Researcher: A phenylalanine sits just past the end of an exposed strand in our target, an archaeal Toprim domain-containing protein. A minibinder is modelled against that strand and the neighbouring helices.

Target: MQRIDEEEVGQIRRLVDMLNYESSKGAVVLVEGKRDNNALRALGFSGKIMMLNSHRGLGKVVESLEHTSKIILLLDMDSKGKYLTQRLLRMIANRKSVDLFYKRRIMEITRGRIRSIEELMAYRYSIAMSNPLADL

Starting binder: MSELFKELQEAVKRTENGLDVIDKFWEYDAEILAVRKVGDKSYFLFLLEDEYYIGEVINGKGRLKAVDPEDEESYEKKILELN

Predicted starting complex, target first:
């Protein structure tokens, strides 16, 4: 049986729980693409996700967020992700609450070993094992 | 406070549009952690040289302040809605 650090898994589980709580209050999570979406779903996030790469530009993304008051940005830490973040904030920061702290928490929990949301897929079996059949 | 923060603070004071503050954050390599919209005001939590600061944009005017060490947790929670 291969093990992942139990403390780290617990912190990721609590982070996903908090994301679900934010979503229940109306927050929408923004990620870059489908692999990021798949990773969050695999970890048990059940809220609304929007994928930037599935739209024809940031303007269309902003239109889709018209009725959303809070946005959680989970874009990659690379230069493209930072640029997209700056552009998006330029468009919505005067109208929406925006949270980038969860991305930073992920970096802290994983000690910088993952740099994109899709890499969270590595935790899917450890998180899934929180059901009664989990092997501890 | 660092000299870089003082420079950023002055740059923000000279902006004509509150959203131009975001351009200044980018230019100075400040990392925005949260934005909270409250009425006509926007509050920014950001890091500059690994220290926390608060930005405020009110009526299109921006201003920055250092987080008081004694109030840091309260401001962070307020911005992130963890109060």
């Amino acid at each position: 049986m291969q093990r992942i650090d139990e403390e780290e898994v617990g912190q990721i589980r609590r982070l996903v729980d908090m994301l679900n709580y934010e979503s229940s209050k109306g927050a929408v999570v923004l990620v870059e693409g489908k692999r990021d979406n798949n990773a969050l779903r695999a970890l048990g996030f059940s809220g609304k996700i929007m994928m930037l790469n599935s739209h024809r530009g940031l303007g269309k993304v902003v239109e889709s967020l018209e009725h959303t008051s809070k946005i959680i940005l989970l874009l990659d830490m690379d230069s493209k992700g930072k640029y997209l973040t700056q552009r998006l904030l330029r468009m919505i920061a005067n109208r929406k609450s925006v949270d980038l702290f969860y991305k930073r928490r992920i970096m802290e929990i994983t000690r910088g070993r993952i740099r994109s949301i899709e890499e969270l897929m590595a935790y899917r079996y450890s998180i899934a094992m929180s059901n009664p059949l989990a092997d501890l | 406070m660092s000299e870089l923060f003082k420079e950023l603070q002055e740059a923000v004071k000279r902006t004509e549009n509150g959203l131009d503050v975001i351009d200044k954050f980018w230019e100075y390599d400040a990392e925005i952690l949260a934005v909270r919209k409250v009425g006509d005001k926007s509050y920014f939590l950001f890091l500059l040289e690994d220290e926390y600061y608060i930005g405020e944009v009110i009526n299109g005017k921006g201003r920055l302040k250092a987080v008081d060490p004694e109030d840091e947790e309260s401001y962070e929670k307020k911005i992130l809605e963890l109060n």

Modeller: Every structure and effect here comes from a prediction model's assessment of the interface, with no lab measurement.

Researcher: The first binder variant is L19P/W26A/K37F/E72P. Leu19 touches target Arg90 and Asn94, Trp26 covers target Lys82, Tyr83 and Gln86, and Lys37 meets target Asn94, Arg95 and Ser97. Glu72 has no steady partner. What happens to engagement?

Modeller: It probably strengthens, and this becomes the incumbent, the best design so far. Phe37 packs against target Ile92 and Ala93 and pairs its backbone with Arg95 and Lys96. Pro19 hydrogen-bonds to target Arg90, Ala26 only grazes the target, and Pro72 stays clear. An aromatic ring plausibly suits that nonpolar patch, but no substitution can be credited alone.

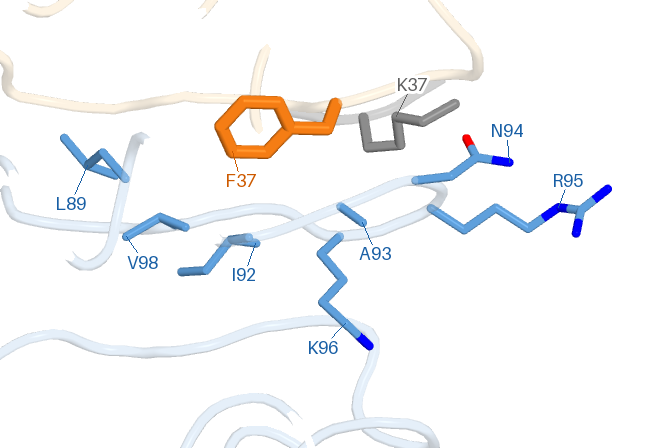
K37F near target Ile92, Ala93 and Arg95, with the old side chain gray, the new one orange and target residues blue. Dashes in these pictures mark polar contacts in a single prediction; a bond that most other predictions lack is treated as absent in the text.

Researcher: In D20G/A26L/L80M/E81R, the first two positions brush target Arg90 and Gln86. Leu80 contacts target Ser97 and Asp99, and Glu81 grazes target Lys70. How does it compare?

Modeller: Binding is likely impaired. Leu26 packs on target Gln86, but Met80 loses the backbone bond to Ser97, and binder Pro19 leaves target Arg90. Those losses may outweigh the gain.

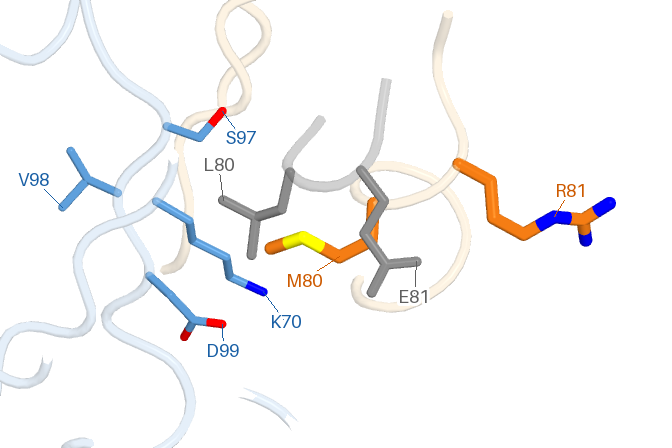
L80M and E81R beside target Lys70, Ser97 and Asp99.

Researcher: Binder Glu76 rests on target Phe101, close to the like-charged Asp99. Is E76D an improvement or a regression?

Modeller: Neither; it is predicted to be on par, so the incumbent stays. Asp76 has no steady contact, so lost packing may offset reduced repulsion.

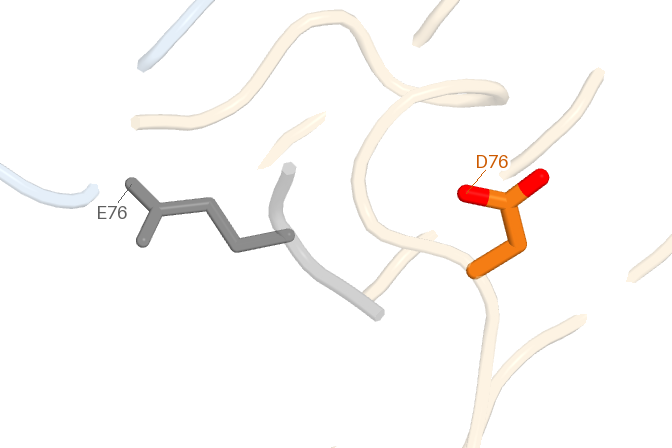
E76D, with the old binder laid onto the new pose and no target residue close enough to draw.

Researcher: Gln9, in the binder's first helix, has no lasting target contact. What does Q9E do?

Modeller: Probably nothing to engagement. Glu9 also stays off the target, and the substitution is not kept.

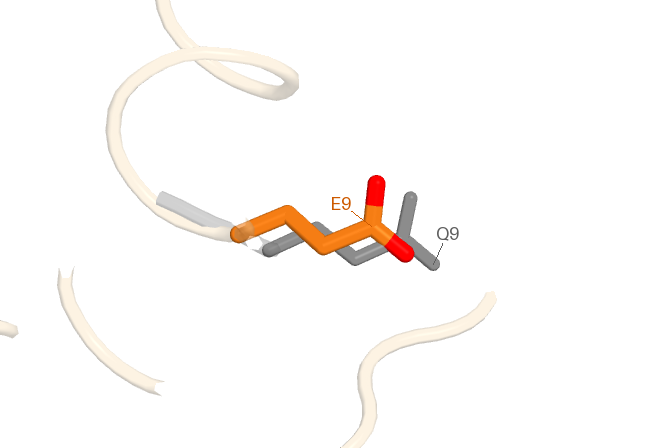
Q9E, with no target residue near enough to draw.

Researcher: Next is D20W/E31Y/R36H/Y52L. Glu31 forms a salt bridge with target Arg104. The others lightly touch the target: Asp20 at Arg90, Arg36 at Lys96 and Ser97, and Tyr52 at Phe101. What is expected?

Modeller: Binding is likely much impaired. Trp20 packs on target Arg90 and Tyr31 on Arg104, but the salt bridge is gone. Losing that charge pair is a plausible cause, though the other substitutions may contribute.

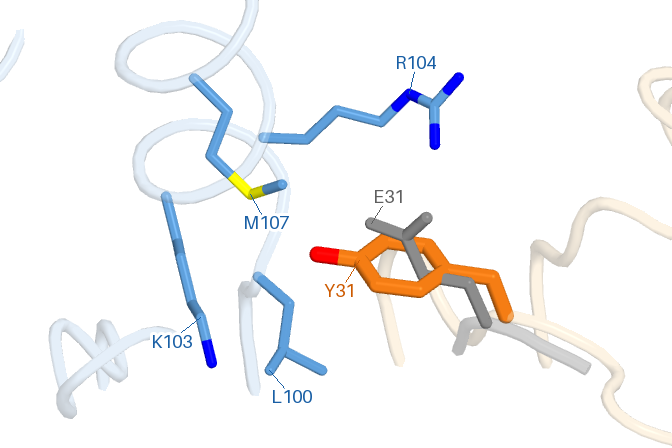
E31Y among target Leu100, Lys103, Arg104 and Met107.

Researcher: Consider D23N/L33V/E76Q/L80F. Asp23 bonds to target Gln86 and Arg90. Leu33 pairs its backbone with target Leu100 and Phe101 and touches Arg104. Glu76 and Leu80 still lie by target Asp99. Improvement or regression?

Modeller: Neither in the prediction, so none is kept. Asn23 loses the salt bridge to target Arg90, while Val33 preserves the backbone pairing. Gln76 hydrogen-bonds to target Glu22 and Asp99, and Phe80 packs on Lys70, Ser97 and Asp99. Gains and losses may cancel.

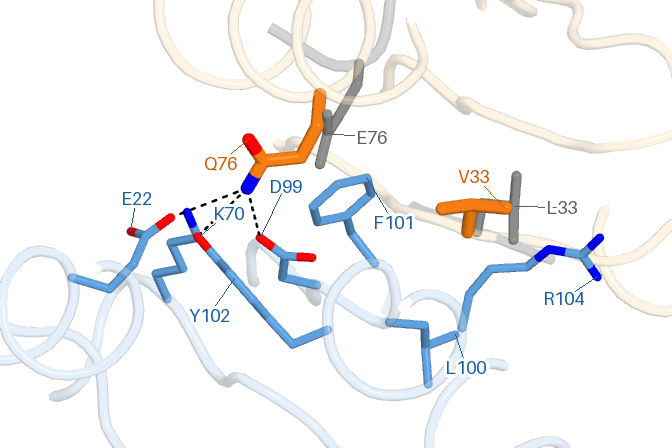
L33V and E76Q near target Glu22, Asp99, Phe101 and Arg104.

Researcher: E31W alone replaces the glutamate paired with target Arg104. What follows for engagement?

Modeller: It is probably far weaker, and no reliable complex emerges. Tyrosine here also accompanied a large drop, suggesting that an aromatic ring cannot stand in for the carboxylate beside this arginine.

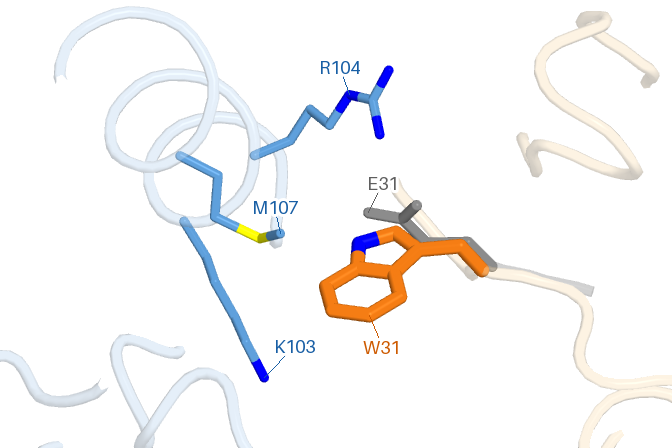
E31W near target Lys103, Arg104 and Met107.

Researcher: In D23S/A26D/L33F/L47F, Asp23 and Ala26 face target Gln86, with Asp23 also bridging to Arg90. Leu33 touches target Phe101 and, like Leu47, Arg104. How does it compare?

Modeller: Binding is likely much impaired, and the binder cannot be placed with confidence. The two phenylalanines might crowd the strand pairing, but the cause is unresolved.

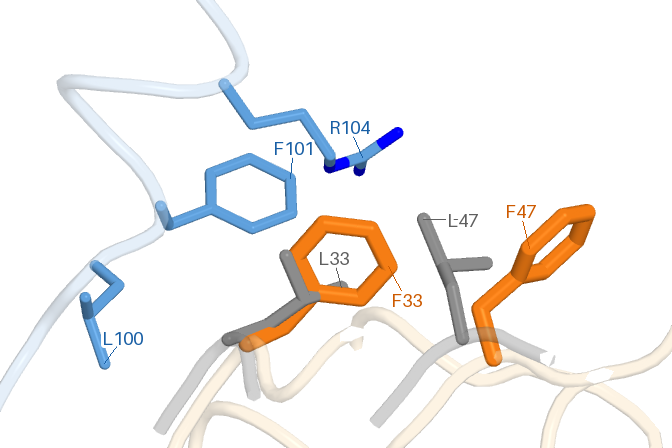
L33F and L47F beside target Leu100, Phe101 and Arg104.

Researcher: Binder Ala34 skims target Val98 and Leu100. Is A34R a step forward or back?

Modeller: Neither; predicted binding is on par, and the incumbent stands. Arg34 forms a salt bridge with target Asp99, but binder Leu33 and Glu76 lose their packing on target Phe101, perhaps cancelling the benefit.

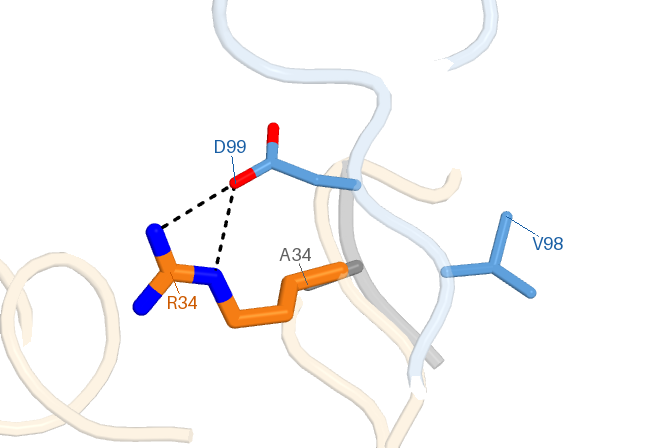
A34R beside target Val98 and Asp99.

Researcher: Binder Val38 just reaches target Asn94. What would V38W do to engagement?

Modeller: Probably nothing, so it is set aside. Trp38 lies against target Arg95, but that contact seems to add little.

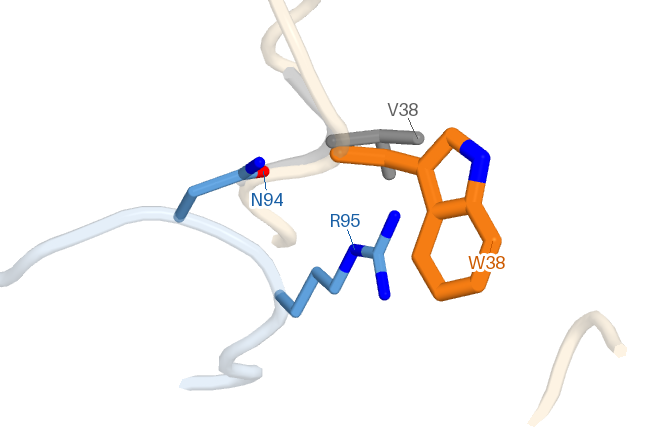
V38W next to target Asn94 and Arg95.

Researcher: Take I22L/L33I/I58L/L80K. Ile22 sits on target Gln86, Leu89 and Arg90, Leu33 pairs with target Leu100 and Phe101, and Leu80 meets target Ser97 and Asp99. Ile58 has no steady partner. What is expected?

Modeller: Binding is likely impaired. Leu22 loses target Gln86, Ile33 loses the backbone bond to target Phe101, and Lys80 disengages. Even conservative hydrophobic swaps may disturb the fit, though their effects cannot be separated.

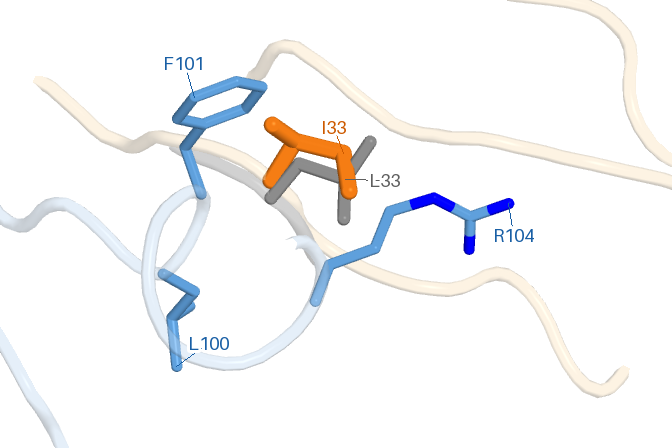
L33I against target Leu100, Phe101 and Arg104.

Researcher: I32Y/L33H/F37M/G39L runs along the binder's first strand into a loop. The old residues meet the target at Leu89, Phe101, Ile92 and Asn94 respectively, among others. Improvement or regression?

Modeller: A large predicted regression, with no dependable binding arrangement. Altering so much of the pairing strand may disrupt it, but no single culprit can be named.

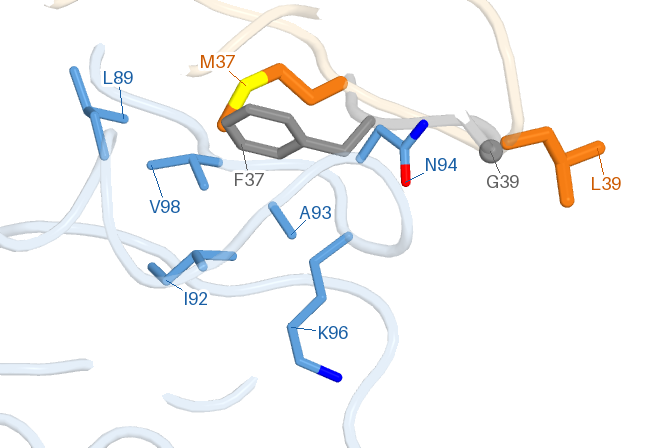
F37M and G39L near target Leu89, Ile92, Ala93 and Asn94.

Researcher: V38L returns to the binder valine that brushes target Asn94. What happens to engagement?

Modeller: It probably strengthens, making this the incumbent. Leu38 still only brushes target Asn94, so its own contacts do not explain the gain. Binder Arg36 now hydrogen-bonds to the backbone of target Arg95 and packs on Ser97, hinting at an indirect effect.

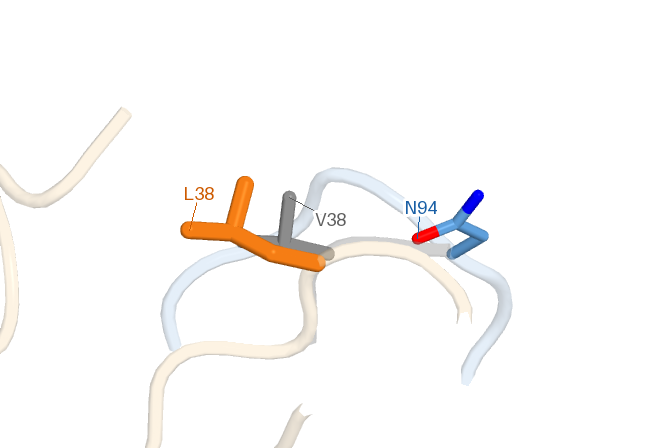
V38L beside target Asn94.

Researcher: Binder Val35 packs on target Leu89 and pairs its backbone with Val98. How does V35L compare?

Modeller: Binding is likely much impaired. Leu35 keeps the backbone bond but loses target Leu89, and binder Arg36 loses its bond to target Arg95. Valine's compact, branched shape favours strands and may fit this spot better.

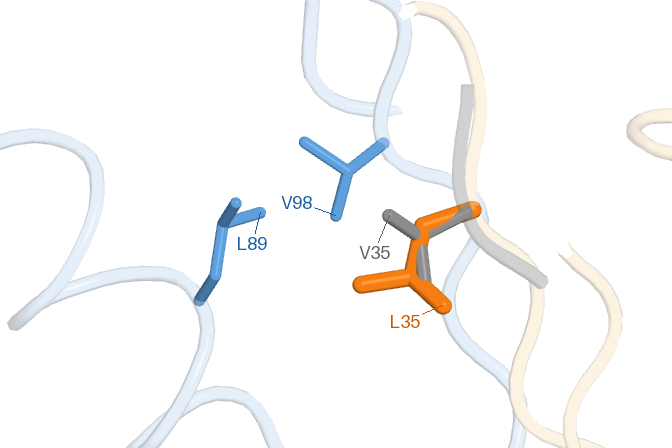
V35L near target Leu89 and Val98.

Researcher: Binder Glu76 still lies on target Phe101, near Asp99. Is E76S an improvement or a regression?

Modeller: A large predicted improvement, and the new incumbent. Ser76 keeps the Phe101 contact without the like-charge pairing. Binder Asp29 gains a salt bridge to target Lys82, and binder Phe37 reaches target Leu89 and Val98. Shedding the charge while keeping the contact probably helps. Aspartate did neither, and glutamine did both, but alongside substitutions that may have masked a benefit.

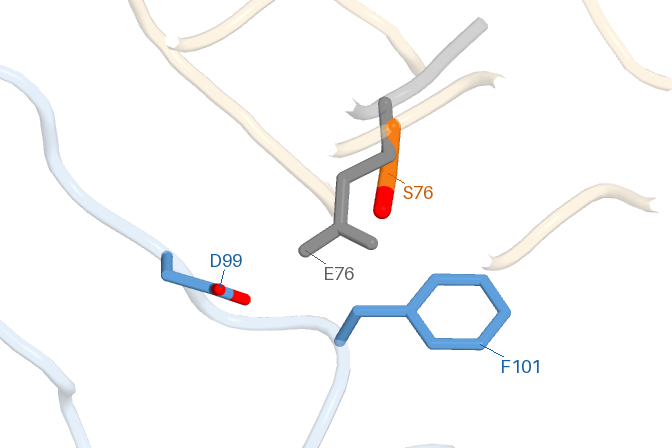
E76S beside target Asp99 and Phe101.

Researcher: Binder Arg36 hydrogen-bonds to target Ser97 and to the backbone of Arg95, whose charge it shares. What does R36E do to engagement?

Modeller: It probably weakens it. Glu36 holds target Ser97 but loses the Arg95 bond and forms no salt bridge. Donating a hydrogen bond to that backbone may matter more than avoiding the like charge.

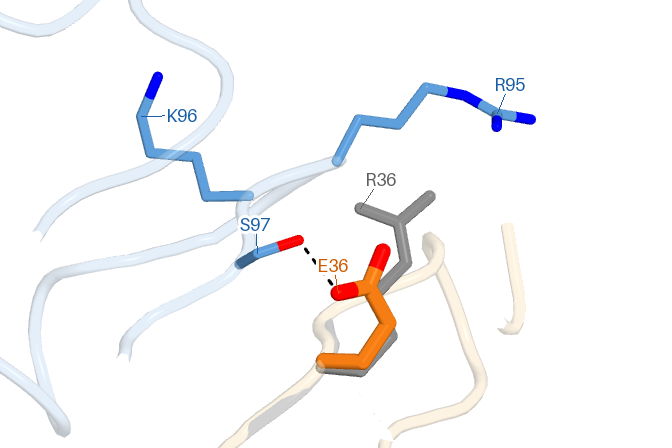
R36E near target Arg95, Lys96 and Ser97.

Researcher: Which design is best overall?

Modeller: The one carrying L19P/W26A/K37F/V38L/E72P/E76S, predicted to bind far better than the start, with a confidently modelled interface.

Final binder: MSELFKELQEAVKRTENGPDVIDKFAEYDAEILAVRFLGDKSYFLFLLEDEYYIGEVINGKGRLKAVDPEDPESYSKKILELN

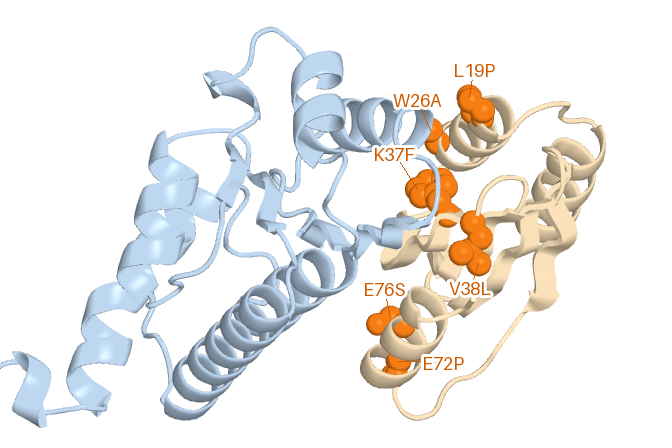
The final complex, with the target pale blue, the binder pale orange and side chains that differ from the start as orange spheres.

Researcher: What does this target want from a binder?

Modeller: The predictions favor a binder strand whose backbone pairs with the target from Arg95 to Phe101, through Leu33, Val35 and Phe37. Hydrophobic Ile22, Ile32, Val35 and Phe37 gather around target Leu89. Acidic Glu31, Asp23 and Asp29 meet target Arg104, Arg90 and Lys82 respectively, with Glu31 the best supported.

They also favor leucine at binder position 38, a hydrogen-bond donor such as Arg36, and small, neutral Ser76 against target Phe101. Nearby, binder Lys77 pairs with target Glu22 and Asp99, and binder Leu80 rests on target Ser97 and Asp99. The choices to avoid are aromatics at binder position 31, leucine at 35, acids at 36 or 76, and wholesale changes to the pairing strand.